# A nanobody on the face of an OB fold

The surface this nanobody covers is a stretch of β-sheet and an adjoining loop, where leucines and isoleucines lie among charged and polar side chains. It belongs to an OB-fold nucleic acid binding domain-containing protein from Flavobacteriaceae.

The target sequence: MEAKPEVYLNAETLISHFKNKDENFLEAEKIVSIEGTIKEINSLNNRMTILLEGGVDESACVICDMQTDQTKGLKKFKPKDTIRLKGVFKGFLKDAIFLNCVISQRKINE

The starting nanobody, a 113-residue VHH: DVQLVESGGGLVQPGGSLRLSCAASESLSNINDLAWYRQGPGEQRELVAVIIGEDITSYADSVKGRFTISRDNAKNMVYLLMSNLRPEDTAVYYCNRLGGGPWGQGTQVTVSS

Computed backbone of the complex, before any changes:
């Protein structure tokens, strides 16, 4: 994933908009920088999926399907950590879904 | 490209059940993002169910609790089990990856008394 993000959001804001039935808030196929608190990290068959919390007492979350080359970078993260990802928004059902996600590195002042 | 062929649609009464099948031309074992879409008369195609990996699922609110997406990698199949069907579930149903790709012909589901 080398394209620049078109939109910068946090997971709670995104979920809040969809809960308020703002179905046009974010179009599918947009490249988004999404930041949130990790609810869960799932690993199966060398594929990793990160679930970001949608807010306090919120069951909806942001599902982020990670690119396979992100596995090493994810080993240092655990639930309740804050992480920023870049990925392609694919749609909202109950949860928001992002594919081809990569970890966005923190900028270091040069 | 993986080709996906839908089947299993038909005419059912409200409250009925159907299981849709989606046969893949290639192994699904390396494909982690599979989904069912539907397109009702005069409507845009909409996503109704997704499966990420083997067991992470998400559903549209309109079908949650009534539809179940599943996959069988050994048979290269994706399924949509639909129960308690309603007239508003009438649509052509398609399977695909979330990223899209070639669309099949779909399978028609009609819910009418």
């Amino acid at each position: 994933m080398e394209a620049k993000p078109e939109v910068y959001l946090n997971a709670e804001t995104l979920i809040s908009h969809f809960k308020n039935k703002d179905e046009n808030f974010l179009e599918a196929e947009k490249i988004v920088s999404i930041e949130g608190t990790i609810k869960e990290i799932n690993s199966l068959n060398n594929r990793m999926t990160i679930l970001l919390e949608g807010g306090v007492d919120e069951s909806a979350c942001v599902i982020c399907d990670m690119q396979t080359d992100q596995t090493k970078g994810l080993k240092k993260f655990k639930p309740k950590d804050t992480i920023r990802l870049k990925g392609v928004f694919k749609g909202f059902l109950k949860d928001a879904i992002f594919l081809n996600c990569v970890i966005s590195q923190r900028k270091i002042n040069e | 490209d993986v080709q996906l062929v839908e089947s299993g649609g038909g005419l059912v009464q409200p409250g009925g059940s159907l299981r849709l099948s989606c046969a893949a031309s290639e192994s699904l074992s390396n494909i982690n993002d599979l989904a069912w879409y539907r397109q009702g008369p005069g409507e845009q195609r909409e996503l109704v169910a997704v499966i990420i990996g083997e067991d992470i699922t998400s559903y549209a609110d309109s079908v949650k609790g009534r539809f179940t997406i599943s996959r069988d990698n050994a048979k290269n199949m994706v399924y949509l089990l639909m129960s308690n069907l309603r007239p508003e579930d009438t649509a052509v149903y398609y399977c695909n990856r979330l990223g899209g790709g070639p669309w099949g012909q779909g399978t028609q589901v009609t819910v009418s008394s």

All structures here, and all verdicts on binding, are computed rather than measured. Numbering is sequential along each chain and follows no antibody scheme.

In the starting model, the binder's CDR2 loop spreads across the site: I52 meets target D65, I56 rests on target N42, T49 and I63, and V50 lies against target L93 and I97. CDR1 brings N32 to target R47 and D33 to target L99, while CDR3 sets L98 against target K90 and L99. Each variant is made from the running best, and its replacements carry forward only if predicted binding improves.

## CDR2 and CDR3 across the site

Does the I52S variant bind more tightly than the running best? No, predicted binding is far weaker. The binder's I52 sits against target D65, and with serine there the nanobody has no reliably modelled position. Serine is smaller and polar, so lost nonpolar packing is a plausible cause.

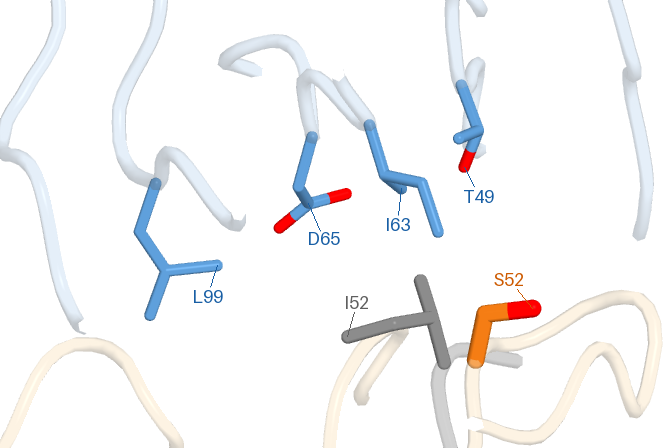
I52S beside target T49, I63, D65 and L99, with the old side chain in gray, the new one in orange and target residues in blue. Throughout, dashed lines are the polar contacts of just the one model drawn; the discussion ignores those that don't recur across predictions.

How would you describe the impact of L98T on binding? Negative, by prediction. In CDR3, L98 leans on target K90 and L99, whereas threonine leaves the binding mode uncertain. A lysine has a long hydrocarbon stem that leucine can cover, and the shorter threonine may not reach it.

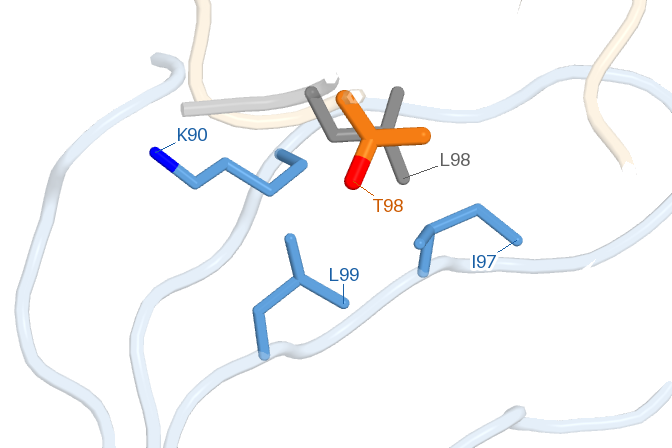
L98T with target K90, I97 and L99.

True or false: Y59L changes binding very little. True, as computed. This CDR2 residue forms a hydrogen bond with target K94, backbone to backbone, and leucine keeps it, probably because the bond needs no particular side chain. A new backbone hydrogen bond between binder S29 and target N45 brings no clear benefit, so Y59 stays.

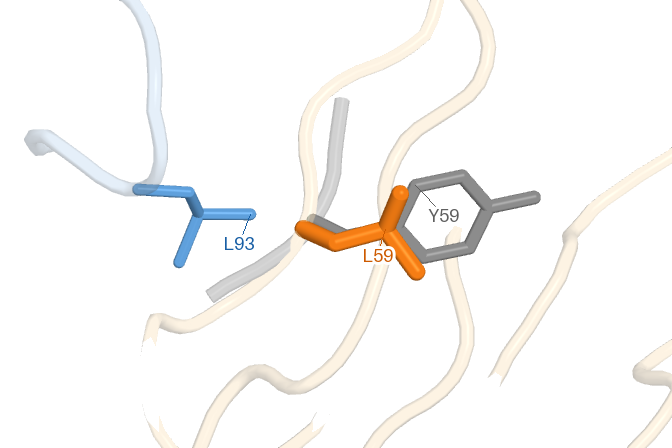
Y59L next to target L93.

Would you expect I52H to destabilise the complex? Yes, the prediction is severe destabilisation. Isoleucine's contact with target D65 gives way to an uncertain arrangement. Histidine could in principle hydrogen-bond to an aspartate, but its flat, polar ring seems a poor substitute for a branched hydrocarbon here.

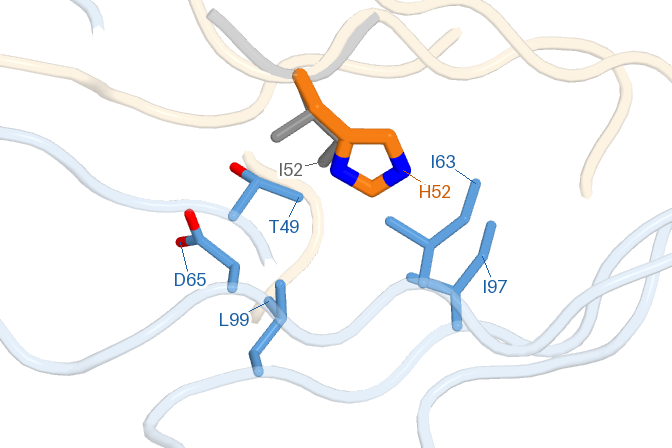
I52H overlaid on the earlier design's pose, with target T49, I63, D65, I97 and L99.

How does the L98F variant compare with the running best in affinity? It is predicted to fall short. Leucine fits against target K90 and L99, but the phenylalanine variant cannot be placed with confidence. Both side chains are hydrophobic, which suggests that shape matters too.

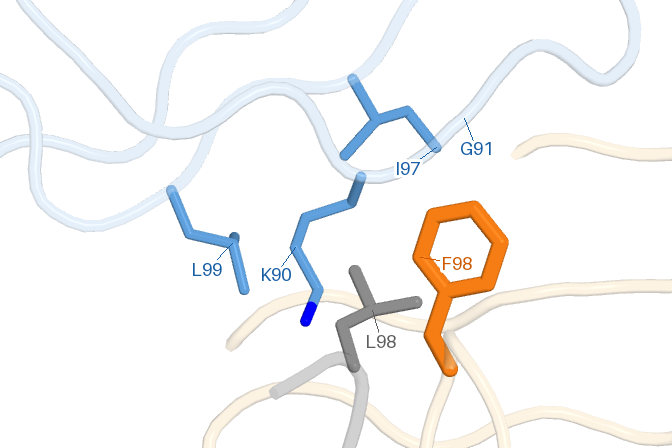
L98F with target K90, G91, I97 and L99.

## CDR1 and the target's loop

True or false: L28I would outperform the running best. False, the two are predicted to tie. Neither side chain at this CDR1 position keeps a lasting contact with the target. Elsewhere, binder L98 trades target L99 for I97, and binder Y59 loses its backbone bond to target K94, with little net effect. L28 is retained.

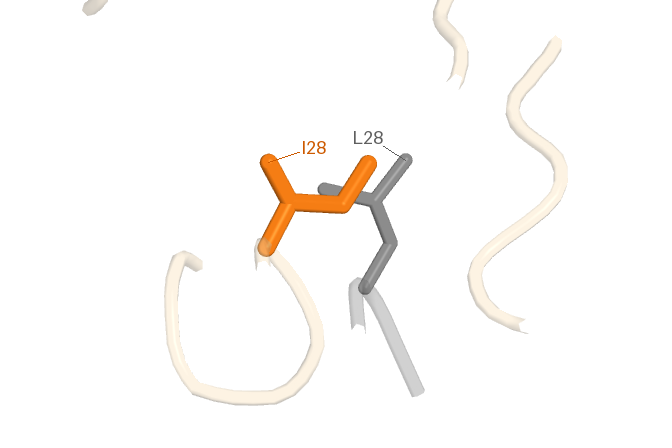
L28I, with no target residue near enough to draw.

Does the S58G variant hold the target more tightly? No, modelled binding is weaker. In CDR2, S58 touches target L93 and hydrogen-bonds to target D95, and with glycine no dependable arrangement emerges. Removing the hydroxyl and loosening the backbone could both weaken the hold on this loop.

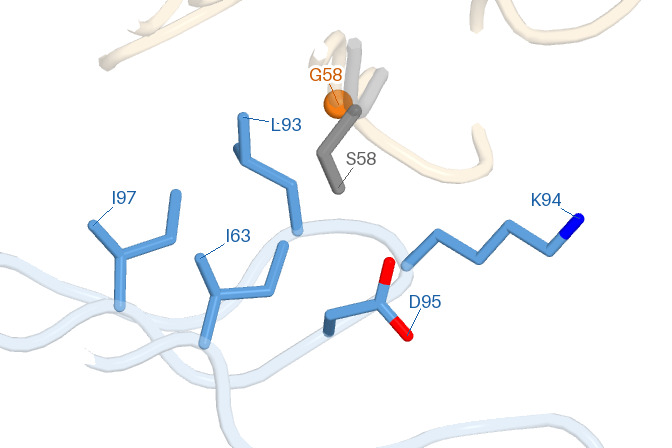
S58G with target I63, L93, K94, D95 and I97.

## The hydrophobic patch around target I97 and L99

What impact do D33S, V50A and L98S have together? A strongly negative one, by prediction. Binder D33 rests on target L99, V50 on target L93 and I97, and L98 on target K90 and L99. With all three shortened, the nanobody finds no convincing placement. Lost packing is the likely reason, though the blame cannot be divided.

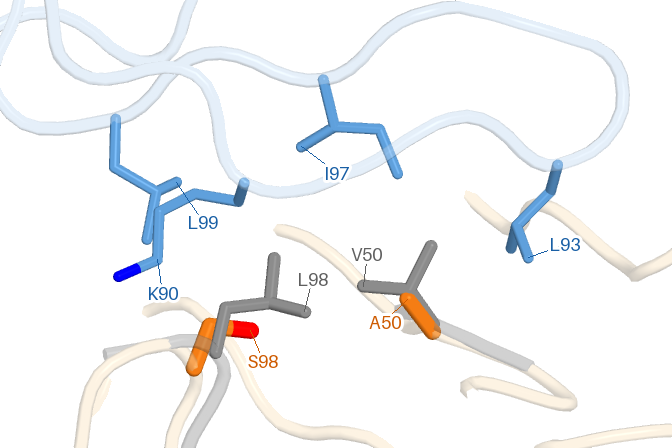
L98S and V50A overlaid on the earlier design's pose, with target K90, L93, I97 and L99.

True or false: L98Y makes little difference to binding. False, computed binding deteriorates sharply. Leucine's fit against target K90 and L99 has no trustworthy counterpart in this variant. Tyrosine fares worse than phenylalanine did, perhaps because it adds a hydroxyl that needs a partner to an already awkward ring.

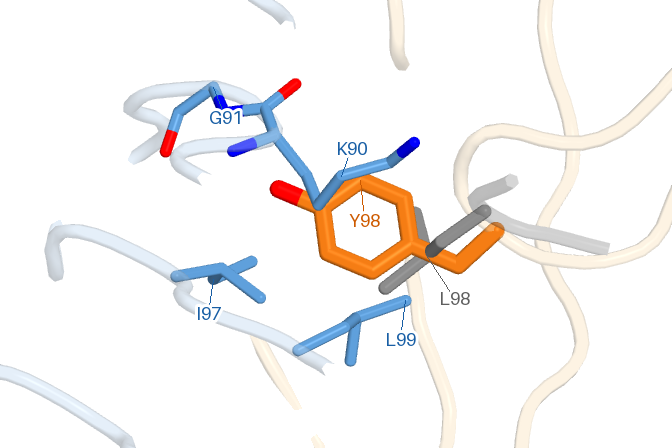
L98Y overlaid on the earlier design's pose, with target K90, G91, I97 and L99.

Would you expect I52T to destabilise the complex? Yes, and the predicted loss is large. Threonine is branched like the isoleucine that meets target D65, yet the binding mode becomes unclear. Taken with serine and histidine, this suggests that the position needs isoleucine's nonpolar bulk as well as its branching.

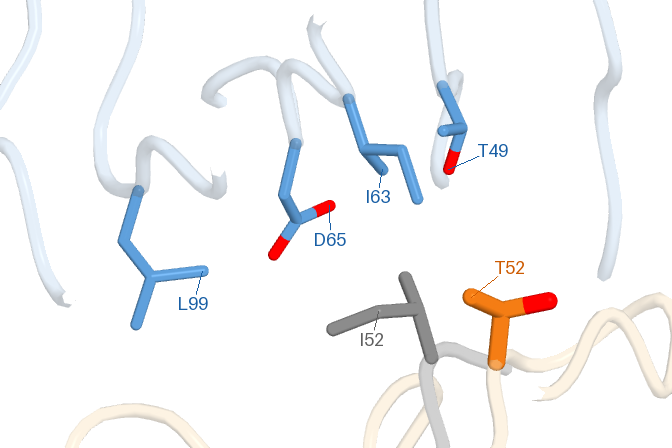
I52T with target T49, I63, D65 and L99.

How does a variant with N32D, L98I and G99H compare in affinity? It is expected to fall short. Beforehand, binder N32 lies against target R47, while L98 covers target K90 and L99 and G99 grazes them. Afterwards, the placement is too uncertain to read. Aspartate might be attracted to the arginine, but any benefit is inseparable from the CDR3 replacements.

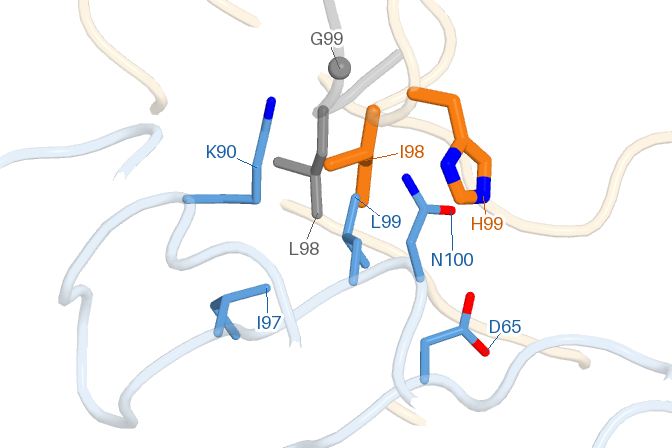
L98I and G99H with target D65, K90, I97, L99 and N100.

True or false: G99T would outperform the running best. True, it is predicted to bind better, and it becomes the running best. Like glycine, threonine at this CDR3 position only brushes target K90 and L99, although binder S58 gains packing against target D95. The local contacts do not explain the gain. Threonine may steady the backbone beside binder L98.

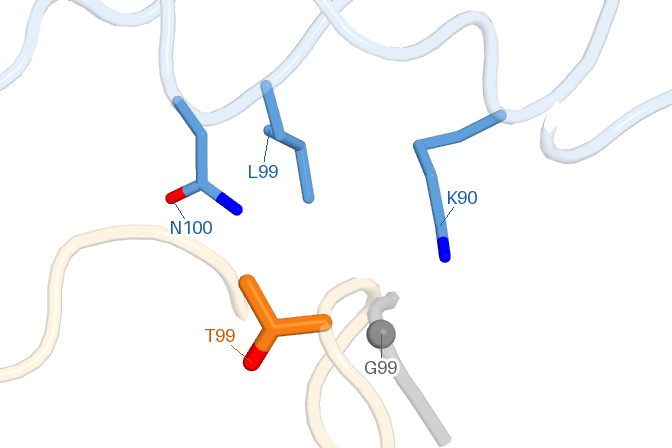
G99T with target K90, L99 and N100.

## The rim around target L44, R47 and D65

Does the E54G variant bind more tightly than the running best? Yes, it is modelled to bind more tightly, and E54G is carried forward with G99T. The CDR2 glutamate presses against target L44, which glycine hardly reaches. Holding a charge against a leucine may cost more than the contact returns, or glycine may let the loop turn more easily.

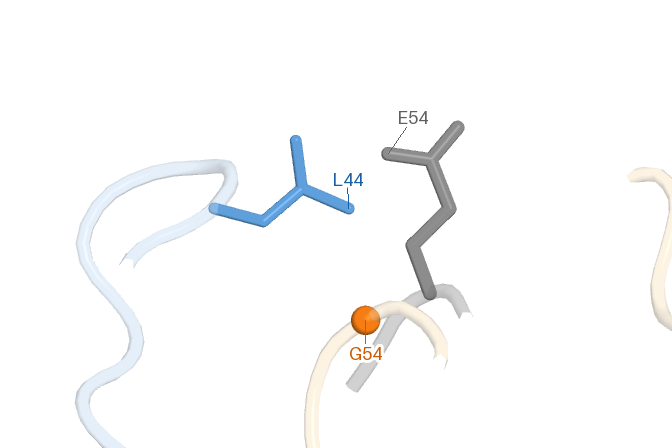
E54G next to target L44.

How would you describe the combined impact of I31R, G53S and G54I? Very negative, as computed. Binder position 31 has no persistent contact before or after. G53 skims target R47, T49 and D65, and serine loses the touch on D65, while I54 restores packing on target L44. The CDR2 turn may need its glycines, though the new arginine could also be responsible.

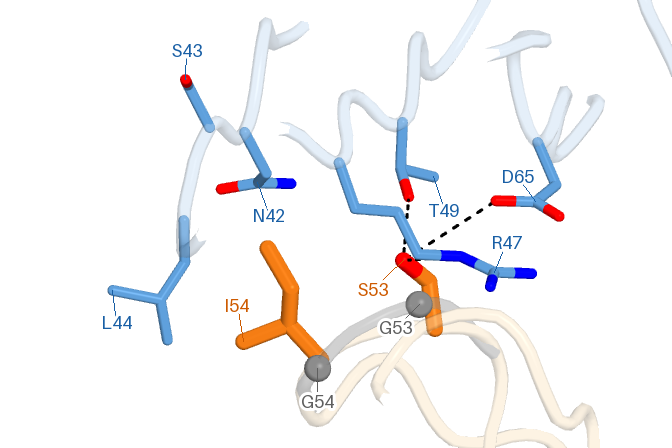
G53S and G54I with target N42, L44, R47, T49 and D65.

True or false: N30Q, N32R and G100Q together change binding very little. False, predicted binding improves, and all three join the running best. In CDR1, N32 by now hydrogen-bonds to target D65. Arginine forms a salt bridge and packs there instead, while staying against target R47 despite their like charges. Binder position 30 loses a faint touch on target R47, and position 100 still has no steady contact. The salt bridge is an appealing explanation, but no variant isolates it.

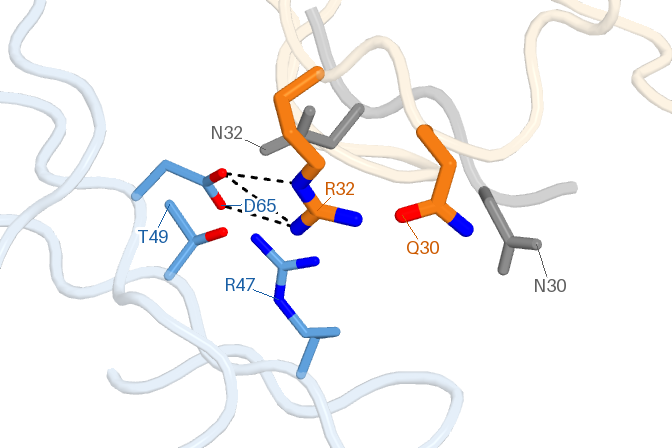
N32R and N30Q with target R47, T49 and D65.

## CDR1 and CDR2 over the strands

Would you expect R32G, I56L and S58Q to destabilise the complex? Yes, heavily, according to the prediction. Glycine gives up the salt bridge to target D65, and L56 keeps target T49 but loses N42 and I63. Binder I52 also leaves target L99, and binder L98 leaves target K90.

There are new contacts too. Binder Q58 reaches target I63, L93 and the backbone of D95, while binder D33 pairs with target R47 but comes close to the like-charged D65. Apparently these do not make up for the losses.

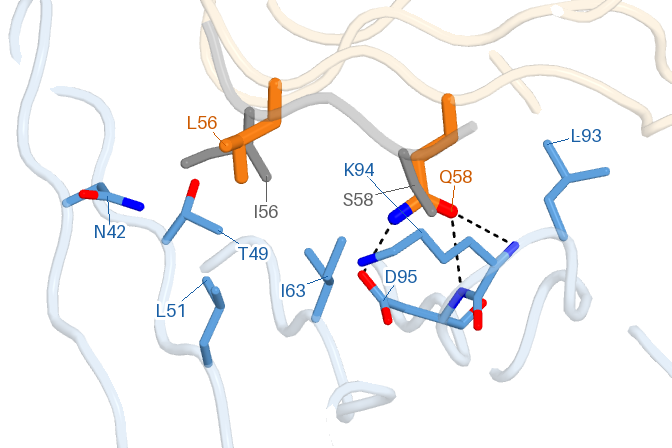
S58Q and I56L with target N42, T49, I63, L93 and D95.

How does the variant carrying I52Y, Y59Q and T99D compare in affinity? It is predicted to fall far short. In the running best, I52 nestles among target I63, D65, I97 and L99, while Y59 only grazes target L93 and K94, and T99 grazes target K90. The variant has no clear binding mode. Crowding by tyrosine would fit the sensitivity of position 52, but the other replacements may contribute.

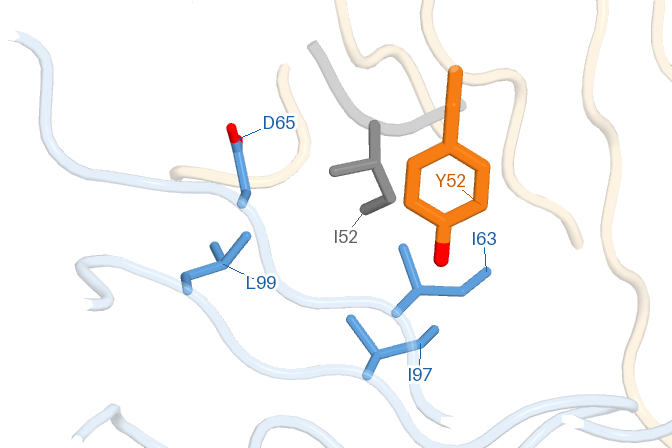
I52Y with target I63, D65, I97 and L99.

True or false: D33V would outperform the running best. False, it is predicted to underperform badly. Valine looks like a natural partner for target L99 and keeps the aspartate's contact with it, and binder R32 gains a hydrogen bond to target T49. However, binder I52 loses target I63, I97 and L99. The aspartate in CDR1 may help hold CDR2 where it can pack.

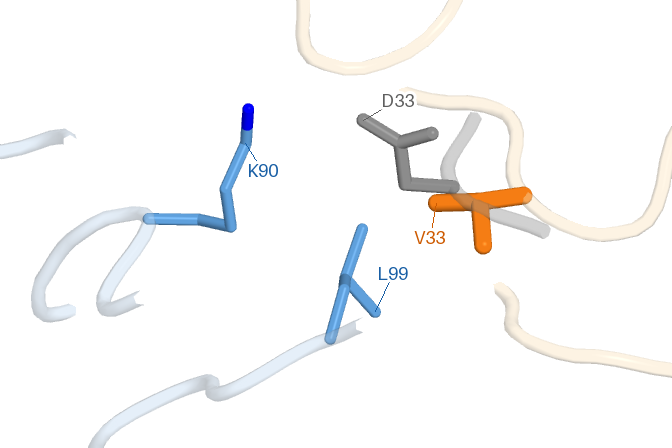
D33V with target K90 and L99.

Does a variant with I52Y, D55N and I56L bind more tightly? No, computed binding is much weaker. Binder I52 and I56 together cover the strands from target N42 to L99, and D55 lightly touches target N42. With all three replaced, the model cannot settle on a placement. Disturbed isoleucine packing is a reasonable guess, though none of these replacements is tested alone.

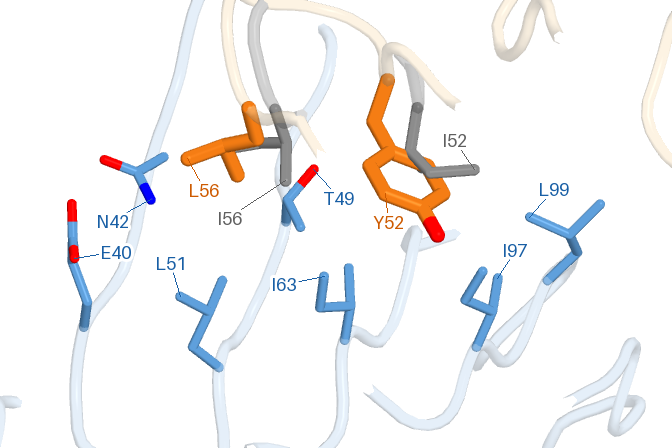
I52Y and I56L with target N42, T49, I63, I97 and L99.

## The whole interface

The overall best design carries N30Q, N32R, E54G, G99T and G100Q. It is predicted to bind far better than the start, with moderate confidence in the modelled interface.

Its sequence: DVQLVESGGGLVQPGGSLRLSCAASESLSQIRDLAWYRQGPGEQRELVAVIIGGDITSYADSVKGRFTISRDNAKNMVYLLMSNLRPEDTAVYYCNRLTQGPWGQGTQVTVSS

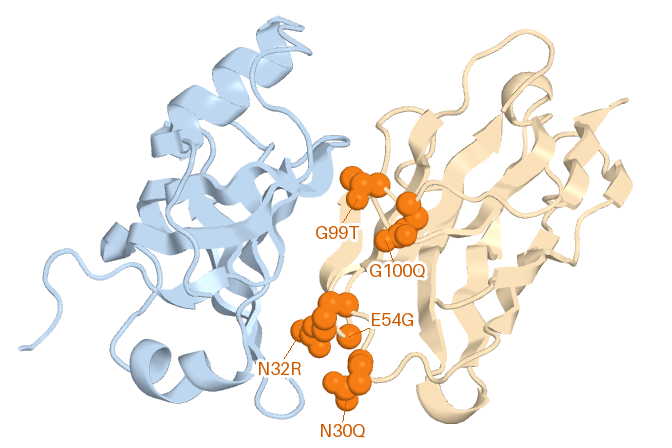
The final complex, with the target in pale blue, the binder in pale orange and side chains that differ from the start as orange spheres.

The predictions favor a binder that covers the target's hydrophobic residues with closely fitting aliphatic side chains. The clearest cases are binder I52, against target I63, D65, I97 and L99, and binder L98, against target K90 and I97. Binder V50 and I56 extend that cover, though they are only changed in combinations. Among the binder's polar residues, the predictions favor keeping D33 and the hydrogen bond from S58 to target D95.

Around this core, they favor glycine at binder position 54 and threonine at 99. Arginine at 32, paired with target D65, is also supported, but only in company with Q30 and Q100. They argue against smaller or polar residues at 52, threonine or aromatic rings at 98, glycine at 58 and valine at 33, and more broadly against gaining new contacts at the expense of the packing around binder I52.